# A two-helix minibinder against a ferric uptake regulation protein

The starting design is a 63-residue minibinder whose two helices lie against the ferric uptake regulation protein from Planctomycetota. All structures here are predictions, and every effect on binding is computed from them rather than measured.

Target sequence: MAELRPNSIPTDDDPPIDIADPLCAVFRRKLKAEGAKYTPERAQILDAIIRLDGMFEAETLQEHLKDRGQRVSKATVYRTIKLLQEAGIIQRVLFEDEQAHYQLVYGRRPSDLLIRVDTGEVIPIQVPELQQIRDRLAKEHGLKIQSHRLQVFAVGEGTKG

Starting design: EEEEEEEEKEKLLKKLEEKVEDHIKEYLEDAIEDGEINNPEPVILFLIQMIKYYNYYKKLILQ

In silico complex, binder last:
């Protein structure tokens, strides 16, 4: 049997492994740019965020640190969260109305999210069409875009919802 | 074909090792210049994170 292979060659025949920069290095560079130091407390906060591996609140993060014997002030937690957001390491998630939630989003700053409310899983997504819509709307109101956030809440398709 | 896949894995591993080395050197050189290396705990935590990073990508490359 002589089947002719398609002339097209997919650009991603072999899935590429993209080796991103280490989170600690990204954070270290952000701290240096702000004239801040890579203190033990800030390193502990980053490590805790990585271990939580999901959505978290600042208070839950602080309790996690306390449970591990790591004394970190509330002010240090909030300032470090701000730095991590600015570095693109975490992103605020509007999951509940009362408390700010954050998710580790390394390598995507800021990104649109698809959020599974049944598991808490946060999936980074790309929606290029949204940039065109947001730019048009901002122009109509005489505004410049600084950022946008899209969060889509969903449940698993196999779950009887 | 099997040898080509192993060559790609070795190339990726070399790239990973170079990234780890470069970032550790950058951190240590900056910490030494700033006098920050007087407290070993941030250095230890940074290195632990680099080891976790290395192990994560090494596993990804070799699977």
């Amino acid at each position: 049997m002589a089947e002719l292979r398609p002339n097209s060659i997919p650009t991603d025949d072999d899935p590429p492994i993209d080796i991103a920069d280490p989170l600690c290095a990204v954070f270290r560079r952000k701290l240096k740019a702000e004239g801040a130091k890579y203190t033990p407390e800030r390193a502990q906060i980053l490590d805790a965020i990585i271990r939580l591996d999901g959505m978290f609140e600042a208070e839950t993060l602080q309790e996690h640190l306390k449970d591990r014997g790591q004394r970190v002030s509330k002010a240090t937690v909030y300032r470090t969260i701000k730095l991590l957001q600015e570095a693109g390491i975490i992103q605020r998630v509007l999951f509940e109305d009362e408390q700010a939630h954050y998710q580790l989003v390394y390598g995507r700053r800021p990104s649109d999210l698809l959020i599974r409310v049944d598991t808490g899983e946060v999936i980074p997504i790309q929606v290029p069409e949204l940039q065109q819509i947001r730019d048009r709307l901002a122009k109509e109101h005489g505004l410049k875009i600084q950022s946008h956030r899209l969060q889509v809440f969903a449940v698993g398709e196999g779950t009887k919802g | 074909e099997e040898e080509e896949e192993e060559e790609e894995k070795e190339k990726l591993l070399k790239k990973l090792e170079e990234k780890v080395e470069d970032h550790i050197k950058e951190y240590l050189e900056d910490a030494i210049e700033d006098g920050e290396i007087n407290n070993p705990e941030p250095v230890i935590l940074f290195l632990i994170q680099m080891i976790k990073y290395y192990n994560y990508y090494k596993k990804l490359i070799l699977q």

Helix 2 supplies most of the interface. Its L45, F46, Q49 and M50 cover a patch that includes target C24, Y38, A43 and D47, while its Y53 and Y57 hydrogen-bond to the backbone of the target loop around I19. Helix 1 runs alongside, from that loop to target R28 and K32. Each design is compared with its parent, the best design so far.

## L16F/L60D

Binder L16 rests on target I19, and L60 on target I17. The design scores below the parent. F16 still meets I19 and D60 forms a salt bridge with target R5, but position 60 no longer covers I17. That lost hydrophobic contact may matter, though the bulkier F16 could also be responsible.

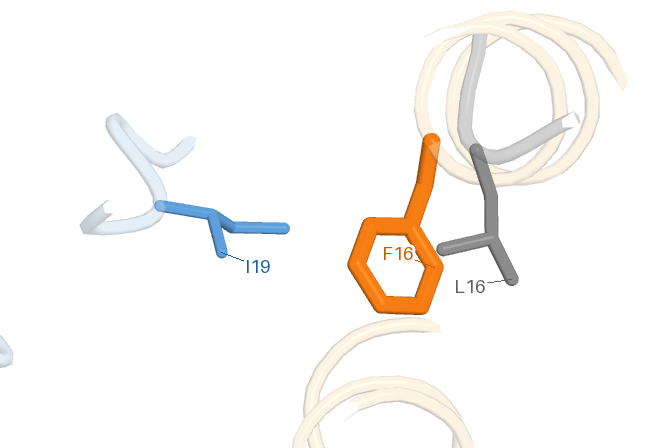
L16F beside target I19, with the old side chain gray, the new one orange and the target blue. Throughout, dashed lines are the polar contacts of just the one model drawn; some don't hold up in repeat predictions, and the text doesn't count them.

## Q49H

Binder Q49, midway along helix 2, touches target C24 and hydrogen-bonds to target D47. With histidine here, the design is expected to be a far stronger binder and becomes the parent. H49 keeps both interactions and also reaches target L46 and I50. Its flat ring probably fills this partly hydrophobic site better while still offering D47 a polar partner.

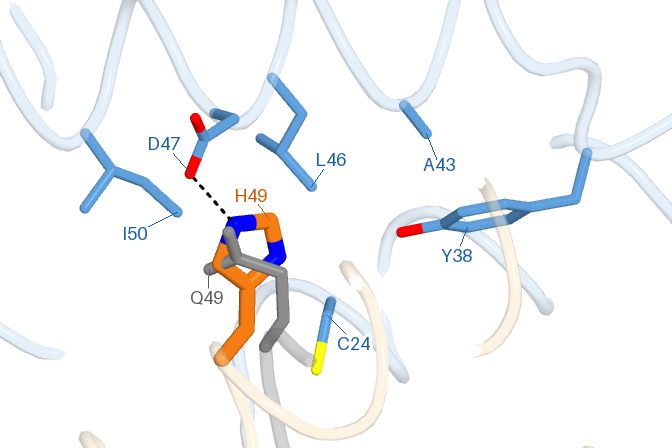
Q49H among target C24, L46, D47 and I50.

## K19R/I61T

Binder K19 lies against target I19 and pairs with target D21, while binder I61 covers target I17. The design falls far below the parent. R19 hydrogen-bonds to the backbone of target I19 and A20 but loses the salt bridge, and the smaller, polar T61 only grazes I17. Either change could loosen the hold on this loop.

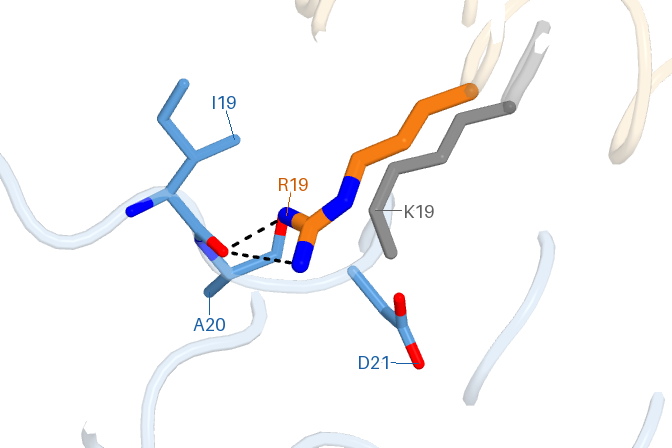
K19R near target I19, A20 and D21.

## E41Q/L45A

Early in helix 2, E41 hydrogen-bonds to target Q44, and L45 sits against target A43, Q44 and D47. This design is expected to be a much weaker binder. Neither Q41 nor A45 makes more than glancing contact, and binder F46 loses target A25 and Y38. Removing the leucine's bulk is a plausible cause, although its effect is not isolated.

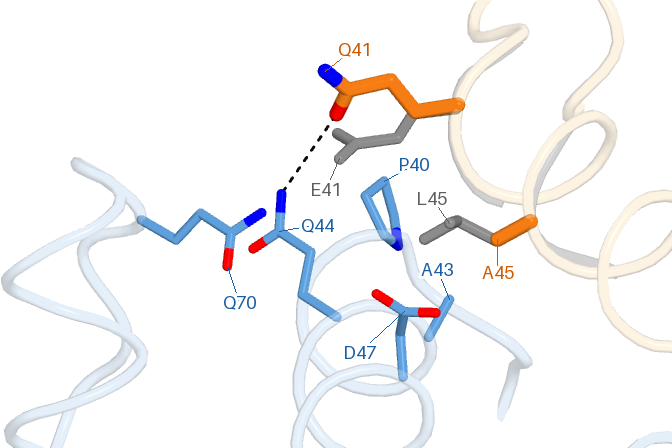
L45A and E41Q facing target P40, A43, Q44 and D47.

## F46I

The ring of binder F46 lies among target C24, A25 and Y38. Isoleucine scores below the parent. I46 keeps C24 and Y38 but misses A25, while binder Y27 loses target Y38 and binder H49 loses target C24. The shorter, branched side chain seems to fill the site less well, despite being hydrophobic.

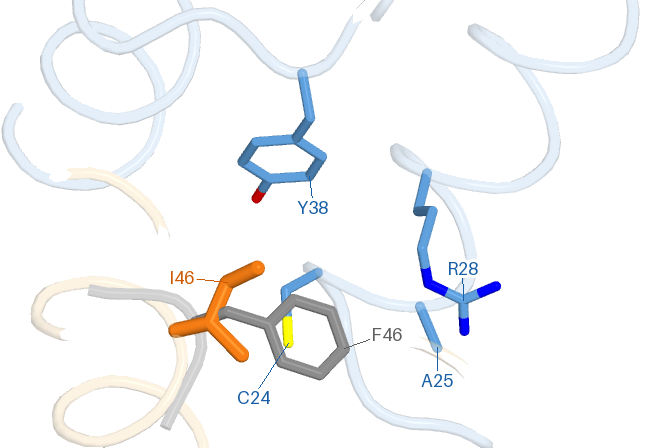
F46I with target C24, A25, R28 and Y38.

## E36Q/E41S

E36, in the binder's connecting loop, touches target K37, and binder E41 bonds to target Q44. Together the replacements score far below the parent. Q36 finds the backbone of target Y38, while S41 hardly reaches target P40 or Q44. The cost may come from serine's short reach or from removing a negative charge near K37.

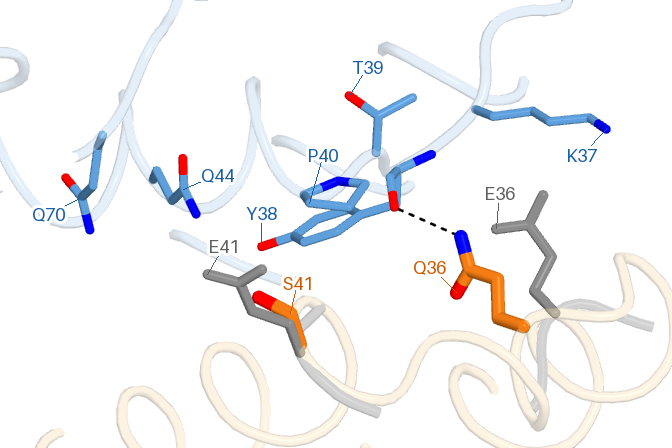
E36Q and E41S along target K37, Y38, P40 and Q44.

## L16V

L16 on helix 1 contacts target I19. With valine, the design scores about level with the parent, which is retained. V16 still touches I19, suggesting that a smaller hydrophobic side chain is enough here.

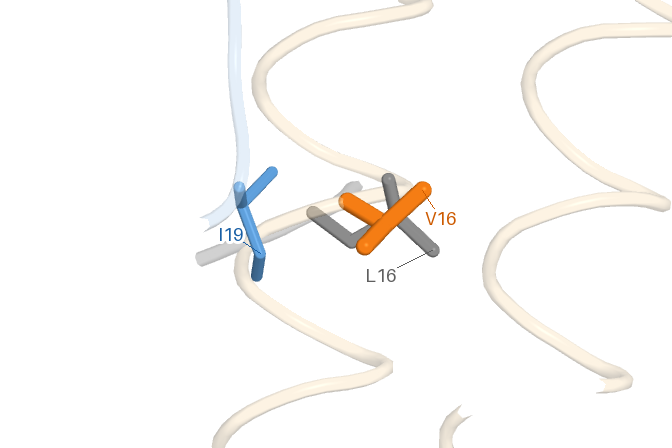
L16V next to target I19.

## Y27F/M50K

Binder Y27 leans on target R28 and Y38, and binder M50 covers target P22 and C24. The design scores far below the parent. The complex cannot be placed reliably, so its contacts are unknown. Burying lysine's charge against a nonpolar patch seems a likelier cause than losing the tyrosine hydroxyl, but the pair does not separate them.

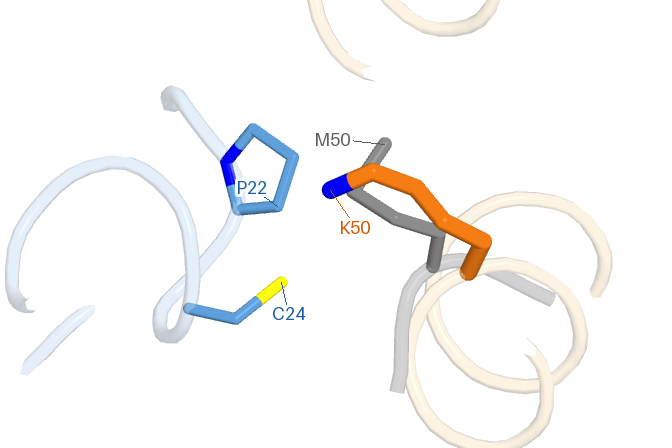
M50K with target P22 and C24.

## E26D/P42L

In the parent, binder E26 forms salt bridges with target R28 and R29, and binder P42 touches target P40. Predicted binding is essentially unchanged, and neither replacement is kept. The shorter D26 has no consistent partner, while L42 reaches target Y38 as well as P40. Either those salt bridges contribute little or gains elsewhere offset their loss.

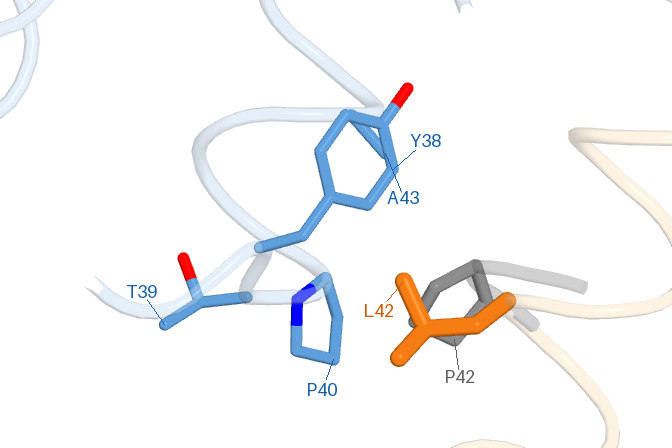
P42L beside target Y38, T39, P40 and A43.

## F46A

This replacement removes the binder ring that meets target C24, A25 and Y38. The result is expected to be a far weaker binder. A46 reaches only C24, which binder H49 no longer touches. The order of phenylalanine, then isoleucine, then alanine suggests that the site needs its volume filled.

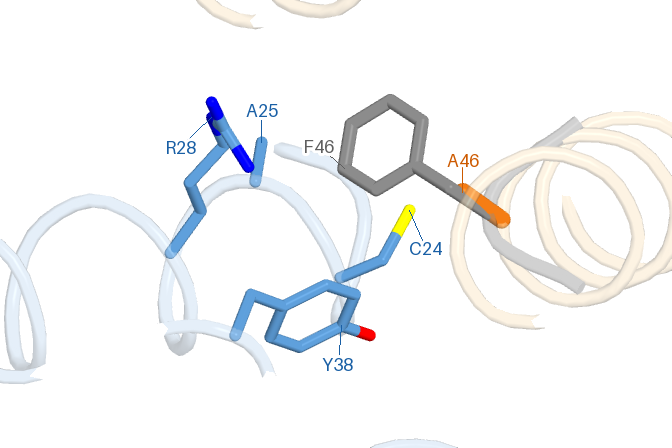
F46A opposite target C24, A25, R28 and Y38.

## Y27A/K52E

Binder Y27 contacts target R28 and Y38, whereas K52 on helix 2 has no lasting contact in the parent. The design scores above the parent and takes its place, carrying H49 with it. A27 still touches R28, and E52 forms a salt bridge with target R51. The new charge pair is a plausible source of the gain, though neither replacement is tested alone. The ring at position 27 appears dispensable.

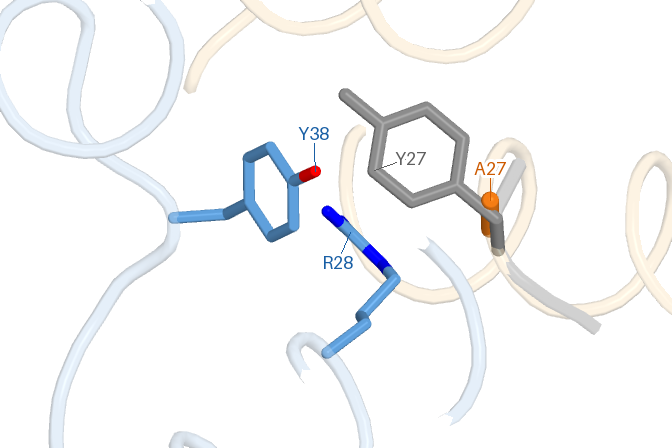
Y27A near target R28 and Y38.

## E36W/Y57D

Binder E36 now only brushes target K37 and Y38. Binder Y57 lies on target I19 and hydrogen-bonds to the backbone of target D18 and A20. The design lands far below the parent, with no dependable binding arrangement predicted. Aspartate probably cannot supply the tyrosine's reach or surface, although a bulky tryptophan in the loop may also interfere.

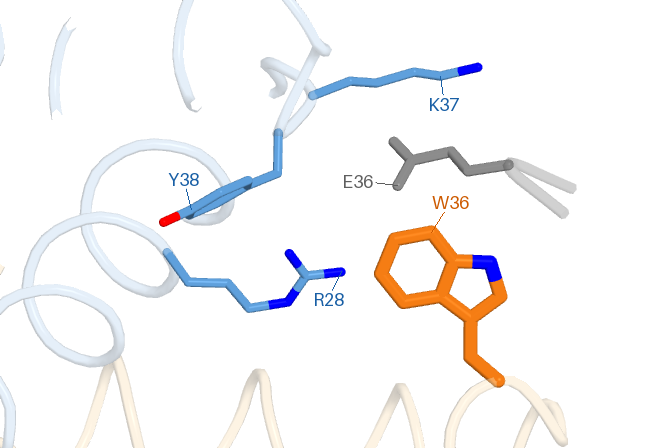
E36W laid onto the parent's pose, near target R28, K37 and Y38.

## E41I

Binder E41 both touches and hydrogen-bonds to target Q44. Isoleucine scores about the same as the parent and is not carried forward. I41 lies against target P40 and Q44, so nonpolar contact can apparently stand in for the hydrogen bond. The earlier glutamine and serine offered little of either.

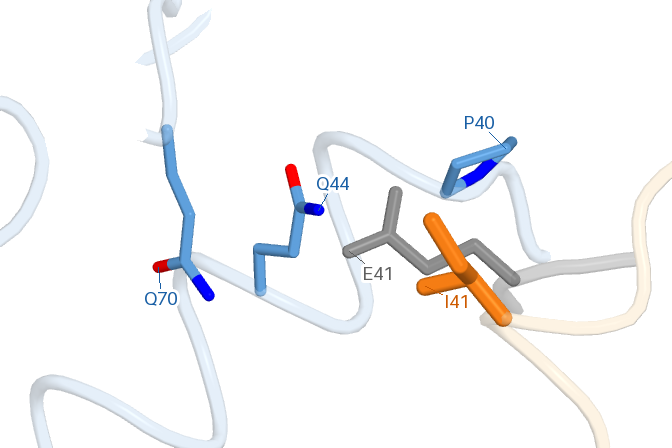
E41I with target P40, Q44 and Q70.

## F46A again

In the current parent, binder F46 contacts target R28 as well as C24, A25 and Y38. Alanine again scores far below phenylalanine. A46 scarcely meets C24, and binder H49 loses that target residue too. Seeing this in two backgrounds supports the view that the ring anchors the central patch.

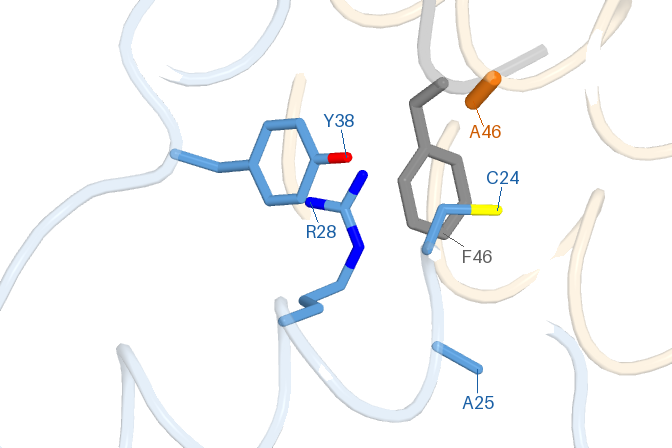
F46A amid target C24, A25, R28 and Y38.

## D30Q/Y57L

D30 on helix 1 forms salt bridges with target R28 and K32, and binder Y57 holds the target loop from D18 to A20. This design is expected to be a much weaker binder, and its placement is too uncertain to assign contacts. Leucine cannot make the tyrosine's hydrogen bonds, and glutamine removes a charge. Both designs lacking Y57 fare similarly, which points toward that residue, though each carries a second replacement.

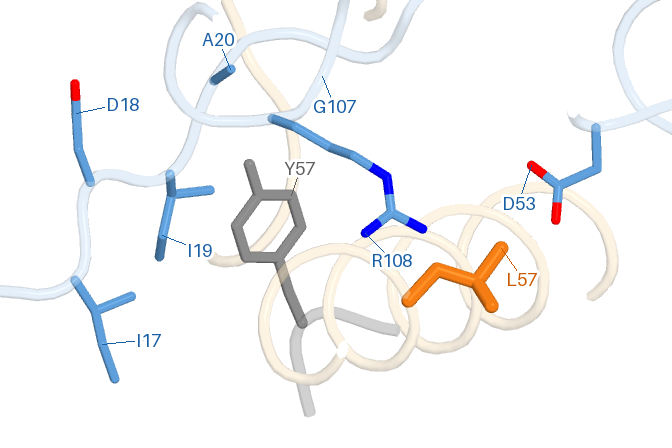
Y57L laid onto the parent's pose, beside target I17, D18, I19 and A20.

## E26D/H49F

Binder E26 now only skims target R29. Binder H49 contacts target C24, L46, D47 and I50 and hydrogen-bonds to D47. The design scores far below the parent. F49 touches the same residues without the hydrogen bond, and D26 has no regular partner. Since E26D was tolerated in an earlier pair, the likelier cause is a nonpolar ring set against the charged D47.

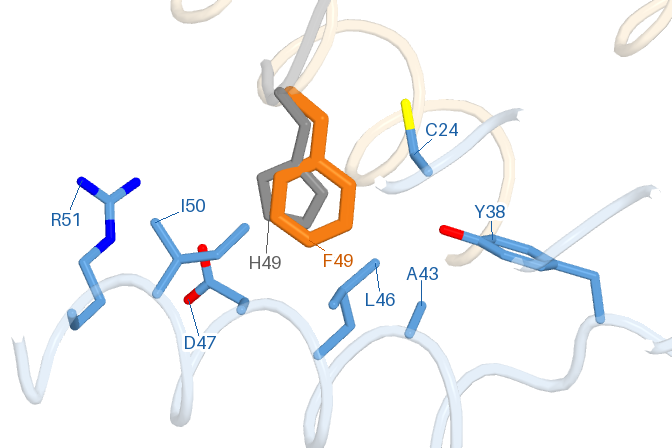
H49F surrounded by target C24, L46, D47 and I50.

## The resulting design: Y27A/Q49H/K52E

The best design carries Y27A/Q49H/K52E. It is expected to be a far stronger binder than the start, and its interface is predicted with confidence.

Final sequence: EEEEEEEEKEKLLKKLEEKVEDHIKEALEDAIEDGEINNPEPVILFLIHMIEYYNYYKKLILQ

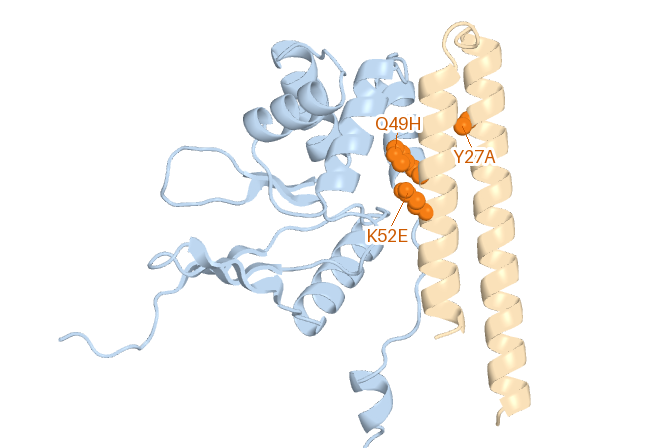
The whole final complex, with the target pale blue, the binder pale orange and the side chains of Y27A/Q49H/K52E as orange spheres.

## What the target wants from a binder

The predictions favor an interface carried by helix 2. The clearest preferences are a large aromatic residue at binder position 46, between target C24 and Y38, and histidine at 49, which combines contact with target L46 and I50 with a hydrogen bond to target D47.

Evidence from paired replacements is less certain. On the binder, it favors hydrophobic side chains at 45, 50, 60 and 61, tyrosine at 57 for the target loop's backbone, and glutamate at 52 opposite target R51. The salt bridges of binder K19 and D30 may also be worth keeping. There is more freedom at binder positions 16, 27 and 41, which accept valine, alanine and isoleucine respectively.

The predictions argue against shrinking binder F46. More tentatively, they discourage trimming binder L45, placing charges on nonpolar patches, and removing the hydrogen-bonding groups of binder H49 or Y57.